# Shaping a nanobody against a THUMP-like domain

The surface this nanobody covers is built around a strand of the target, with a loop near the N-terminus on one side and a helix on the other. It mixes small and aliphatic side chains with exposed backbone and several charged residues. The target is a THUMP-like domain-containing protein from Propionibacteriaceae.

Target sequence: MAAPQAFVYEPDGAVVRAGLTDELARLLRADRLDAHAAYLTAPHHLPTPFAEAFAVSEVLPFDEKALRAWVRERGVGTLEIKKRGLDVDPAALRRRLKPKGRAAATLILTPSPSGALALVCSRA

Starting nanobody: QVQLQESGGGLVQAGGSLRLTCALSERISSVNSVGWFRQPPGKEREFVASLFTPNDAPHYTDSVKGRFTISRDNAENTLYLQMNSLKTEDTAVYYCAAGNYSPGSYAEYWDYWGQGTQVTVSS

Here is the predicted structure of the unmutated complex.
């Protein structure tokens, strides 16, 4: 397992259902962000049909007050929320964050050994 | 425990430049974010700039974009803030900060702080 690196990978659902996330991690030379959620992280971008890659630009605590402040500060209006391994309704969270700006952003929500995180990222 | 020490502050005329330096007691790669805050006279501490250390992705508050540049030197464990085209409203005590998972303006999530360096911009 590793802390968030420059890239995060979302394995294809078929890879996860087949129980092959750790095999994919080895092929990518990547590590899990958490033992129980299927996100991988690495310092490098290695294109693969088995996962979607995201470049990370910020790591936030998963804390609604912090996320609302971040949305306002960055002027986010178009907000994509992805998640695995957390009991969160992304659509309801997006509404509560009230994104009203002009910028677009993607958040990946994931558990981690130090608590739930929100990763600010863009598709690589 | 990461210890931070700022230097390079001083008095400068409007339109001038200063370069602030922050020495870290540990490698910058041991934290996920490093950054700068400032506290103008009579105001609360406010965010200036940050780096996401794995790839040096920068963020700036709007009032300093295009004028300030955050950067680092891994060999010297040093964070910099290059401040150009300084204005009187940039007058503040400048603090460097570091955190494991708390970039951005929400100061409560930054774990380690320097003691600050005074920057005074005269007209």

Residues are numbered sequentially along each chain, without an antibody numbering scheme. Every structure and outcome here is computed, and none has been confirmed by experiment. Each mutant is made from, and compared with, the best design so far, called the working design.

## F52Y and Y101E

What happens when the binder takes F52Y and Y101E?

Predicted affinity is far lower. The binder's F52, in CDR2, rests on target V56, S57 and V59, while Y101, in CDR3, meets target V59 and L117. The mutant has no reliable pose. Bringing a hydroxyl and a charge to this largely nonpolar patch may be costly, though their effects cannot be separated.

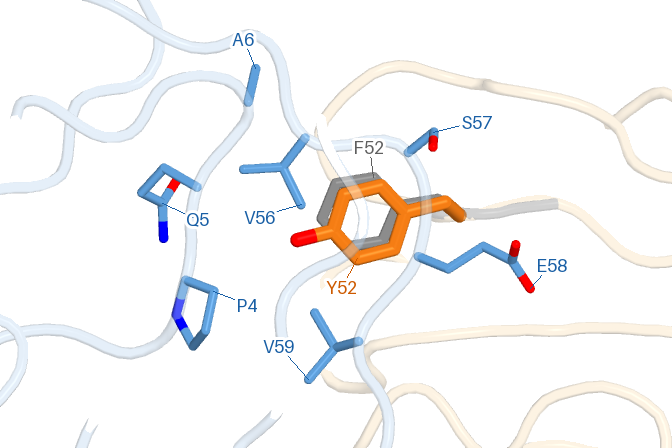
F52Y overlaid on the earlier pose near target V56, S57 and V59, with the old side chain gray, the new one orange and target residues blue. The close-ups each come from a single predicted structure, whose polar contacts are dashed; some don't hold up in repeat predictions, and the text doesn't count them.

## S33H

How does S33H in CDR1 fare?

It comes out ahead in the prediction and becomes the working design. The serine had no consistent contact with the target. Histidine lies against target E58 and hydrogen-bonds to the backbone of target V59, so its extra reach probably lets it use a polar group on the strand that serine could not.

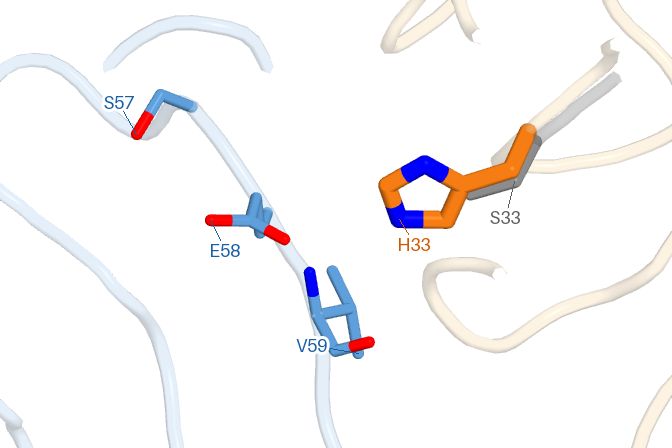
S33H beside target S57, E58 and V59.

## H59Y and Y101T

What follows from pairing H59Y with Y101T?

The pair is predicted to be very harmful. In the working design, the binder's H59 touches and hydrogen-bonds to target R74, and Y101 spreads over target V59, L60, P61 and L117. Threonine probably covers much less of that patch, but the mutant gives no dependable pose in which to check.

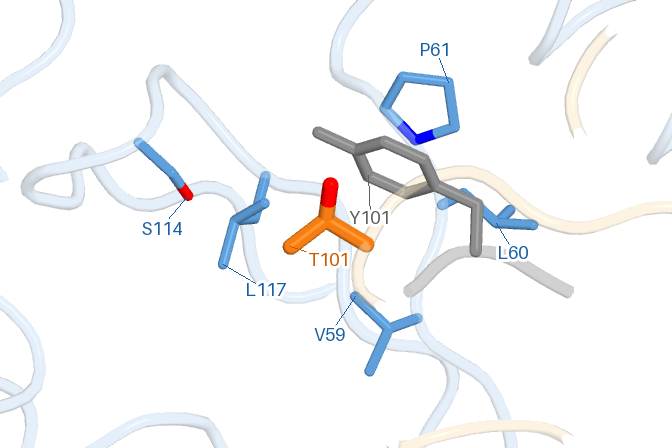
Y101T overlaid on the earlier pose near target V59, L60, P61 and L117.

## H33Y, Y101P and S102G

How do H33Y, Y101P and S102G do together?

They come out far behind in the prediction, with no settled binding pose. All three original residues meet target V59: H33 bonds to its backbone, Y101 lies against it, and S102 pairs with it backbone to backbone. Rigid proline beside flexible glycine could reshape CDR3 and upset that pairing.

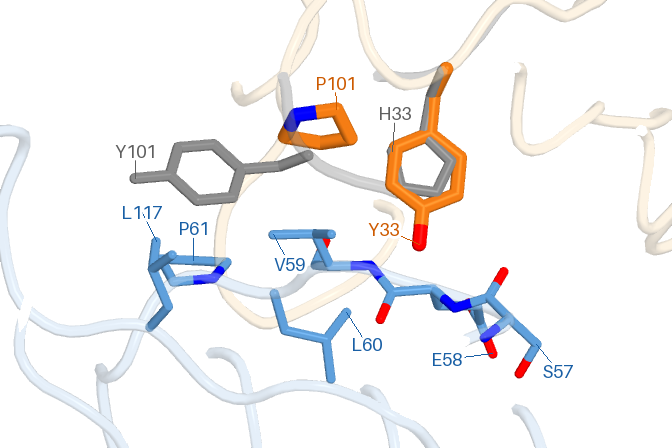
H33Y and Y101P overlaid on the earlier pose along target E58 to P61.

## Y101W

What does Y101W do on its own?

Predicted affinity falls steeply. Tyrosine sat on target V59, L60, P61 and L117, whereas tryptophan is modelled against target F7, A55 and A124. The shift suggests that the larger ring does not fit the original arrangement, so being aromatic is not enough here.

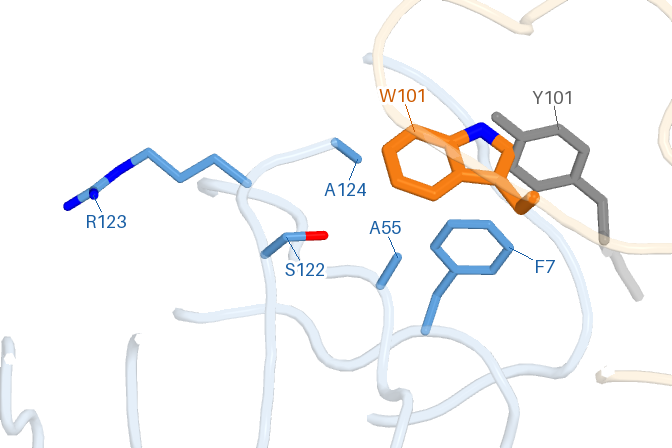
Y101W near target F7, A55 and A124, with the old binder overlaid on the new pose.

## H59Q

Where does H59Q in CDR2 leave the design?

It comes out behind in the prediction. Like histidine, glutamine touches target R74 and hydrogen-bonds to it, and it also reaches target E58. These contacts do not explain the loss.

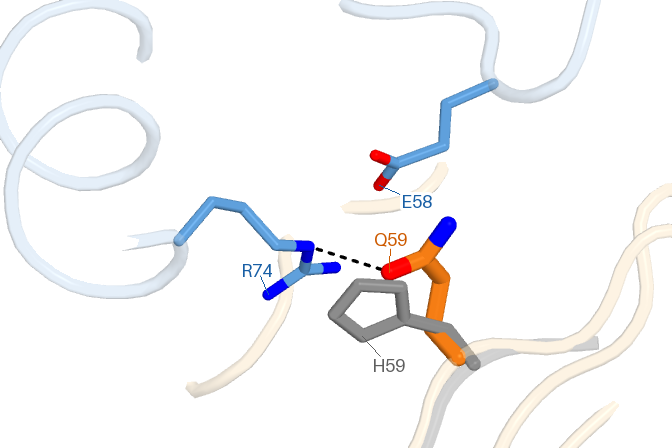
H59Q beside target E58 and R74.

## F52I, H59Y and Y101V

What is the effect of F52I, H59Y and Y101V?

Predicted affinity is much lower, and no convincing pose emerges. The binder's F52 spanned target Q5, V56, S57 and V59, H59 held target R74, and Y101 covered the patch around target L60. Isoleucine and valine are hydrophobic but may lack the breadth of the rings they replace.

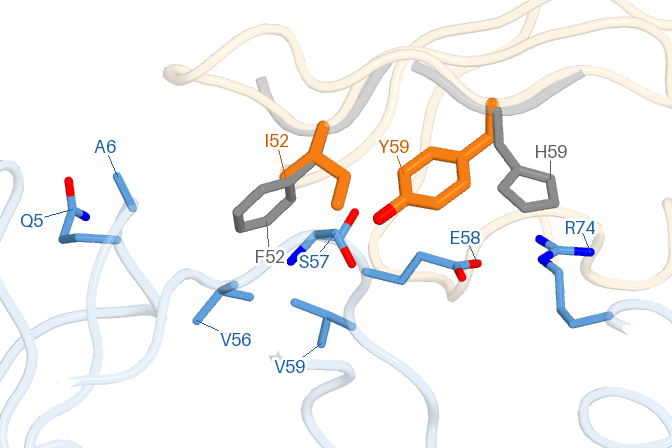
F52I and H59Y overlaid on the earlier pose near target V56 to V59 and R74.

## F52V, N100F and Y106D

How does the mutant with F52V, N100F and Y106D compare?

It lands far behind in the prediction, and its placement is uncertain. The binder's N100 only grazed target V59, but F52 lay on the strand and Y106 on target A66 and A69 in the helix. Shrinking one ring and swapping the other for a charge plausibly weakens packing at both sites.

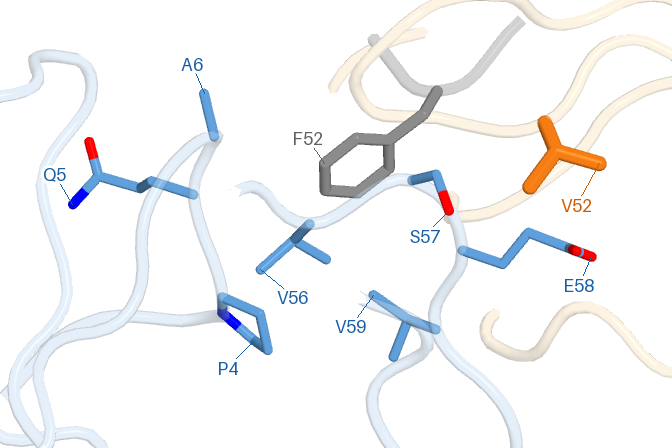
F52V near target Q5, V56, S57 and V59.

## H33Y, Y101P and Y106G

What comes of combining H33Y, Y101P and Y106G?

The set is predicted to be severely harmful, and it yields no trustworthy pose. It replaces the histidine bonded to target V59 and removes the tyrosines covering target L60 and the helix alanines. Any of these losses could matter, and binder S102, retained here, is not enough to offset them.

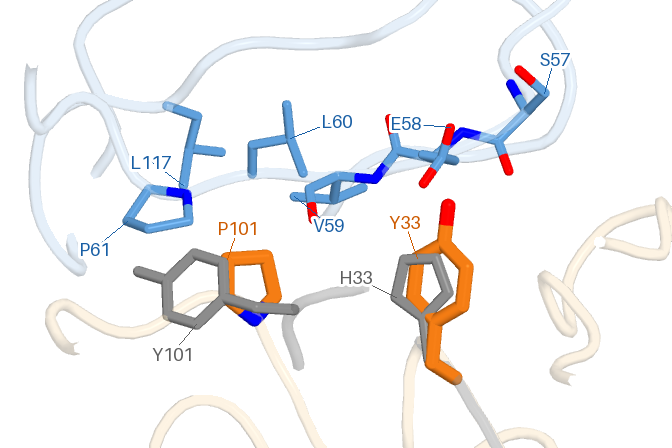
H33Y and Y101P overlaid on the earlier pose near target E58, V59, L60 and P61.

## P54A, Y101F and Y109W

What do P54A, Y101F and Y109W bring?

Predicted affinity drops sharply, with no reliable pose. The binder's P54 sat against target Q5 and A6, while Y109 touched target P61 and A66 and hydrogen-bonded to target D63. Y101F removes only a hydroxyl, but with two other mutations present, this mutant cannot show whether that group matters.

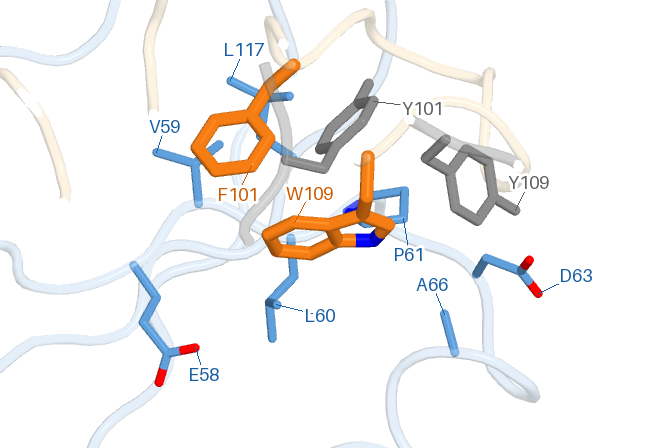
Y109W and Y101F overlaid on the earlier pose near target V59, P61, D63 and A66.

## D56G, P103M and G104W

How does the design respond to D56G, P103M and G104W?

It comes out far ahead in the prediction, and all three mutations enter the working design. In CDR3, P103 had no regular contact and G104 only brushed target E73. Now M103 lies on target P61 and A66, and W104 on target E73 and R74, while binder H59 stops packing against that arginine. Binder position 56 makes no lasting contact before or after.

Methionine suits nonpolar surface, and tryptophan can rest on the aliphatic stems of charged residues. Added coverage of the helix is a likely explanation, though no mutation is tested alone.

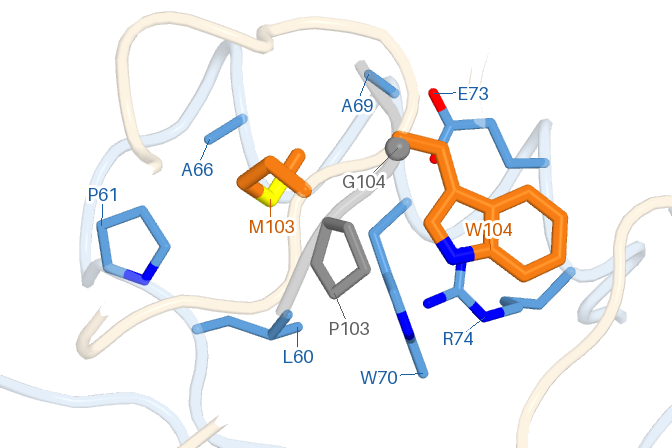
P103M and G104W near target P61, A66, E73 and R74.

## A57I

What does A57I in CDR2 do?

It is predicted to be harmless, with about the same affinity, and the working design keeps alanine. Both side chains touch target S57, and the added bulk finds no new partner.

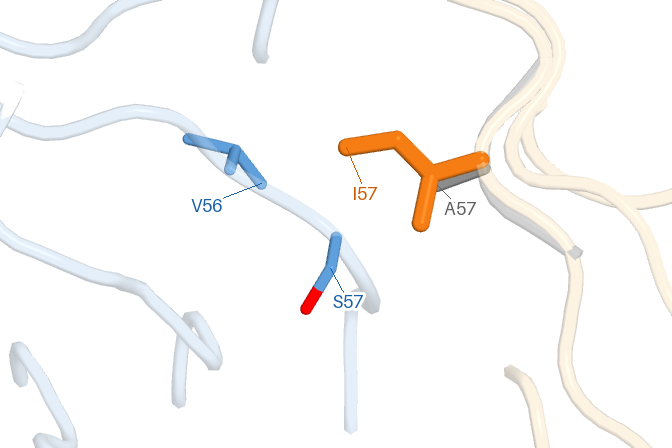
A57I beside target V56 and S57.

## P54L and M103E

How do P54L and M103E turn out?

The mutant falls far behind in the prediction and lacks a well-defined pose. Leucine replaces the compact proline against target Q5 and A6, and glutamate puts a charge where methionine met target P61 and A66. Either a poorer fit or an unpaired charge could be responsible.

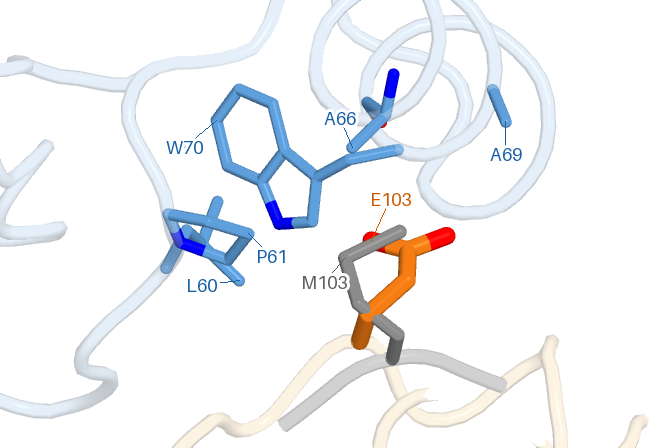
M103E near target L60, P61 and A66.

## H59Q and D111E

What happens when H59Q comes with D111E?

Predicted affinity is higher, and the working design adopts both. The binder's H59 had been touching target E58 and bonding to the backbone of target S57; glutamine keeps only the E58 contact. Binder position 111 has no steady contact either way, so the contacts leave the gain unexplained. H59Q alone fared differently earlier, perhaps because W104 has since taken over target R74, or because D111E acts indirectly.

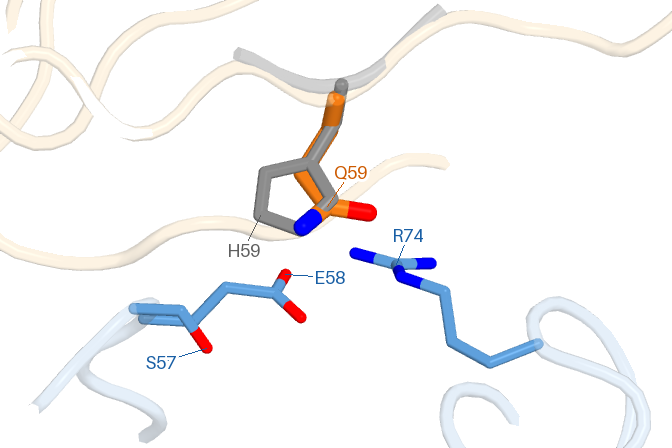
H59Q near target S57, E58 and R74.

## F52I, A57D and Y106W

What is the result of F52I, A57D and Y106W?

Together they are predicted to be strongly harmful, leaving no credible pose. The binder loses the F52 ring from the strand, gains a charge beside target S57, and brings a larger ring to target A66 and A69. The share of each is unknown.

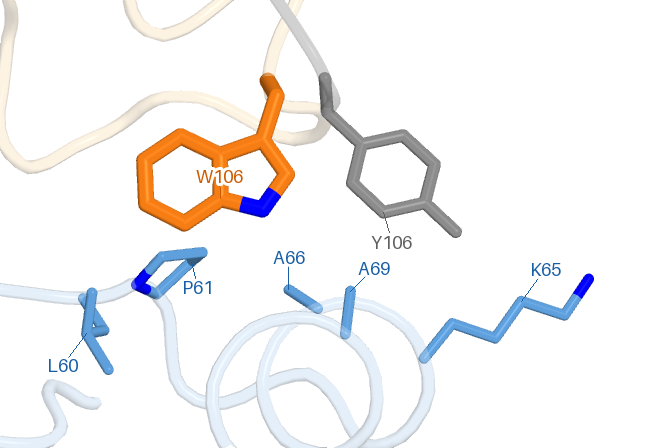
Y106W overlaid on the earlier pose near target K65, A66 and A69.

## The resulting design

The best design carries S33H, D56G, H59Q, P103M, G104W and D111E. It comes out far ahead of the start in the prediction, and its interface is modelled with confidence.

Final sequence: QVQLQESGGGLVQAGGSLRLTCALSERISSVNHVGWFRQPPGKEREFVASLFTPNGAPQYTDSVKGRFTISRDNAENTLYLQMNSLKTEDTAVYYCAAGNYSMWSYAEYWEYWGQGTQVTVSS

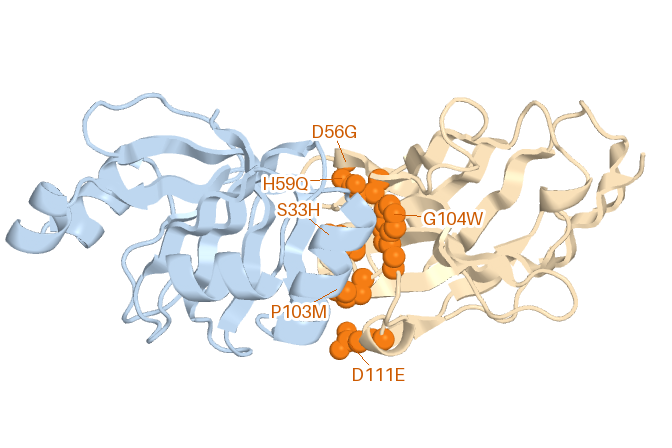
The final complex, with the target pale blue, the binder pale orange and the side chains that differ from the start as orange spheres.

## What this target wants

The predictions favor a binder that pairs hydrogen bonds to the target's strand with broad packing around it. The binder's H33 and S102 bond to the backbone of target V59, and N55 to that of target V56. Beside them, binder F52 and Y101 lay aromatic rings over the strand, and P54 fits against the N-terminal loop.

Along the target's helix, the predictions favor large uncharged side chains: binder M103 and Y106 on the alanines, W104 on target E73 and R74, and Y109 on nearby target P61. Binder S105 adds hydrogen bonding to target E73. Binder position 57 accepts alanine or isoleucine, while the choice at 59 appears to depend on the rest of the design.

The predictions argue against replacing binder Y101 or F52, although only Y101W isolates such an effect. Mutants with acidic residues at the binder's packing positions also fare poorly, always alongside other mutations. The clearest predicted gains come with keeping the existing rings and extending small side chains that had barely reached the target.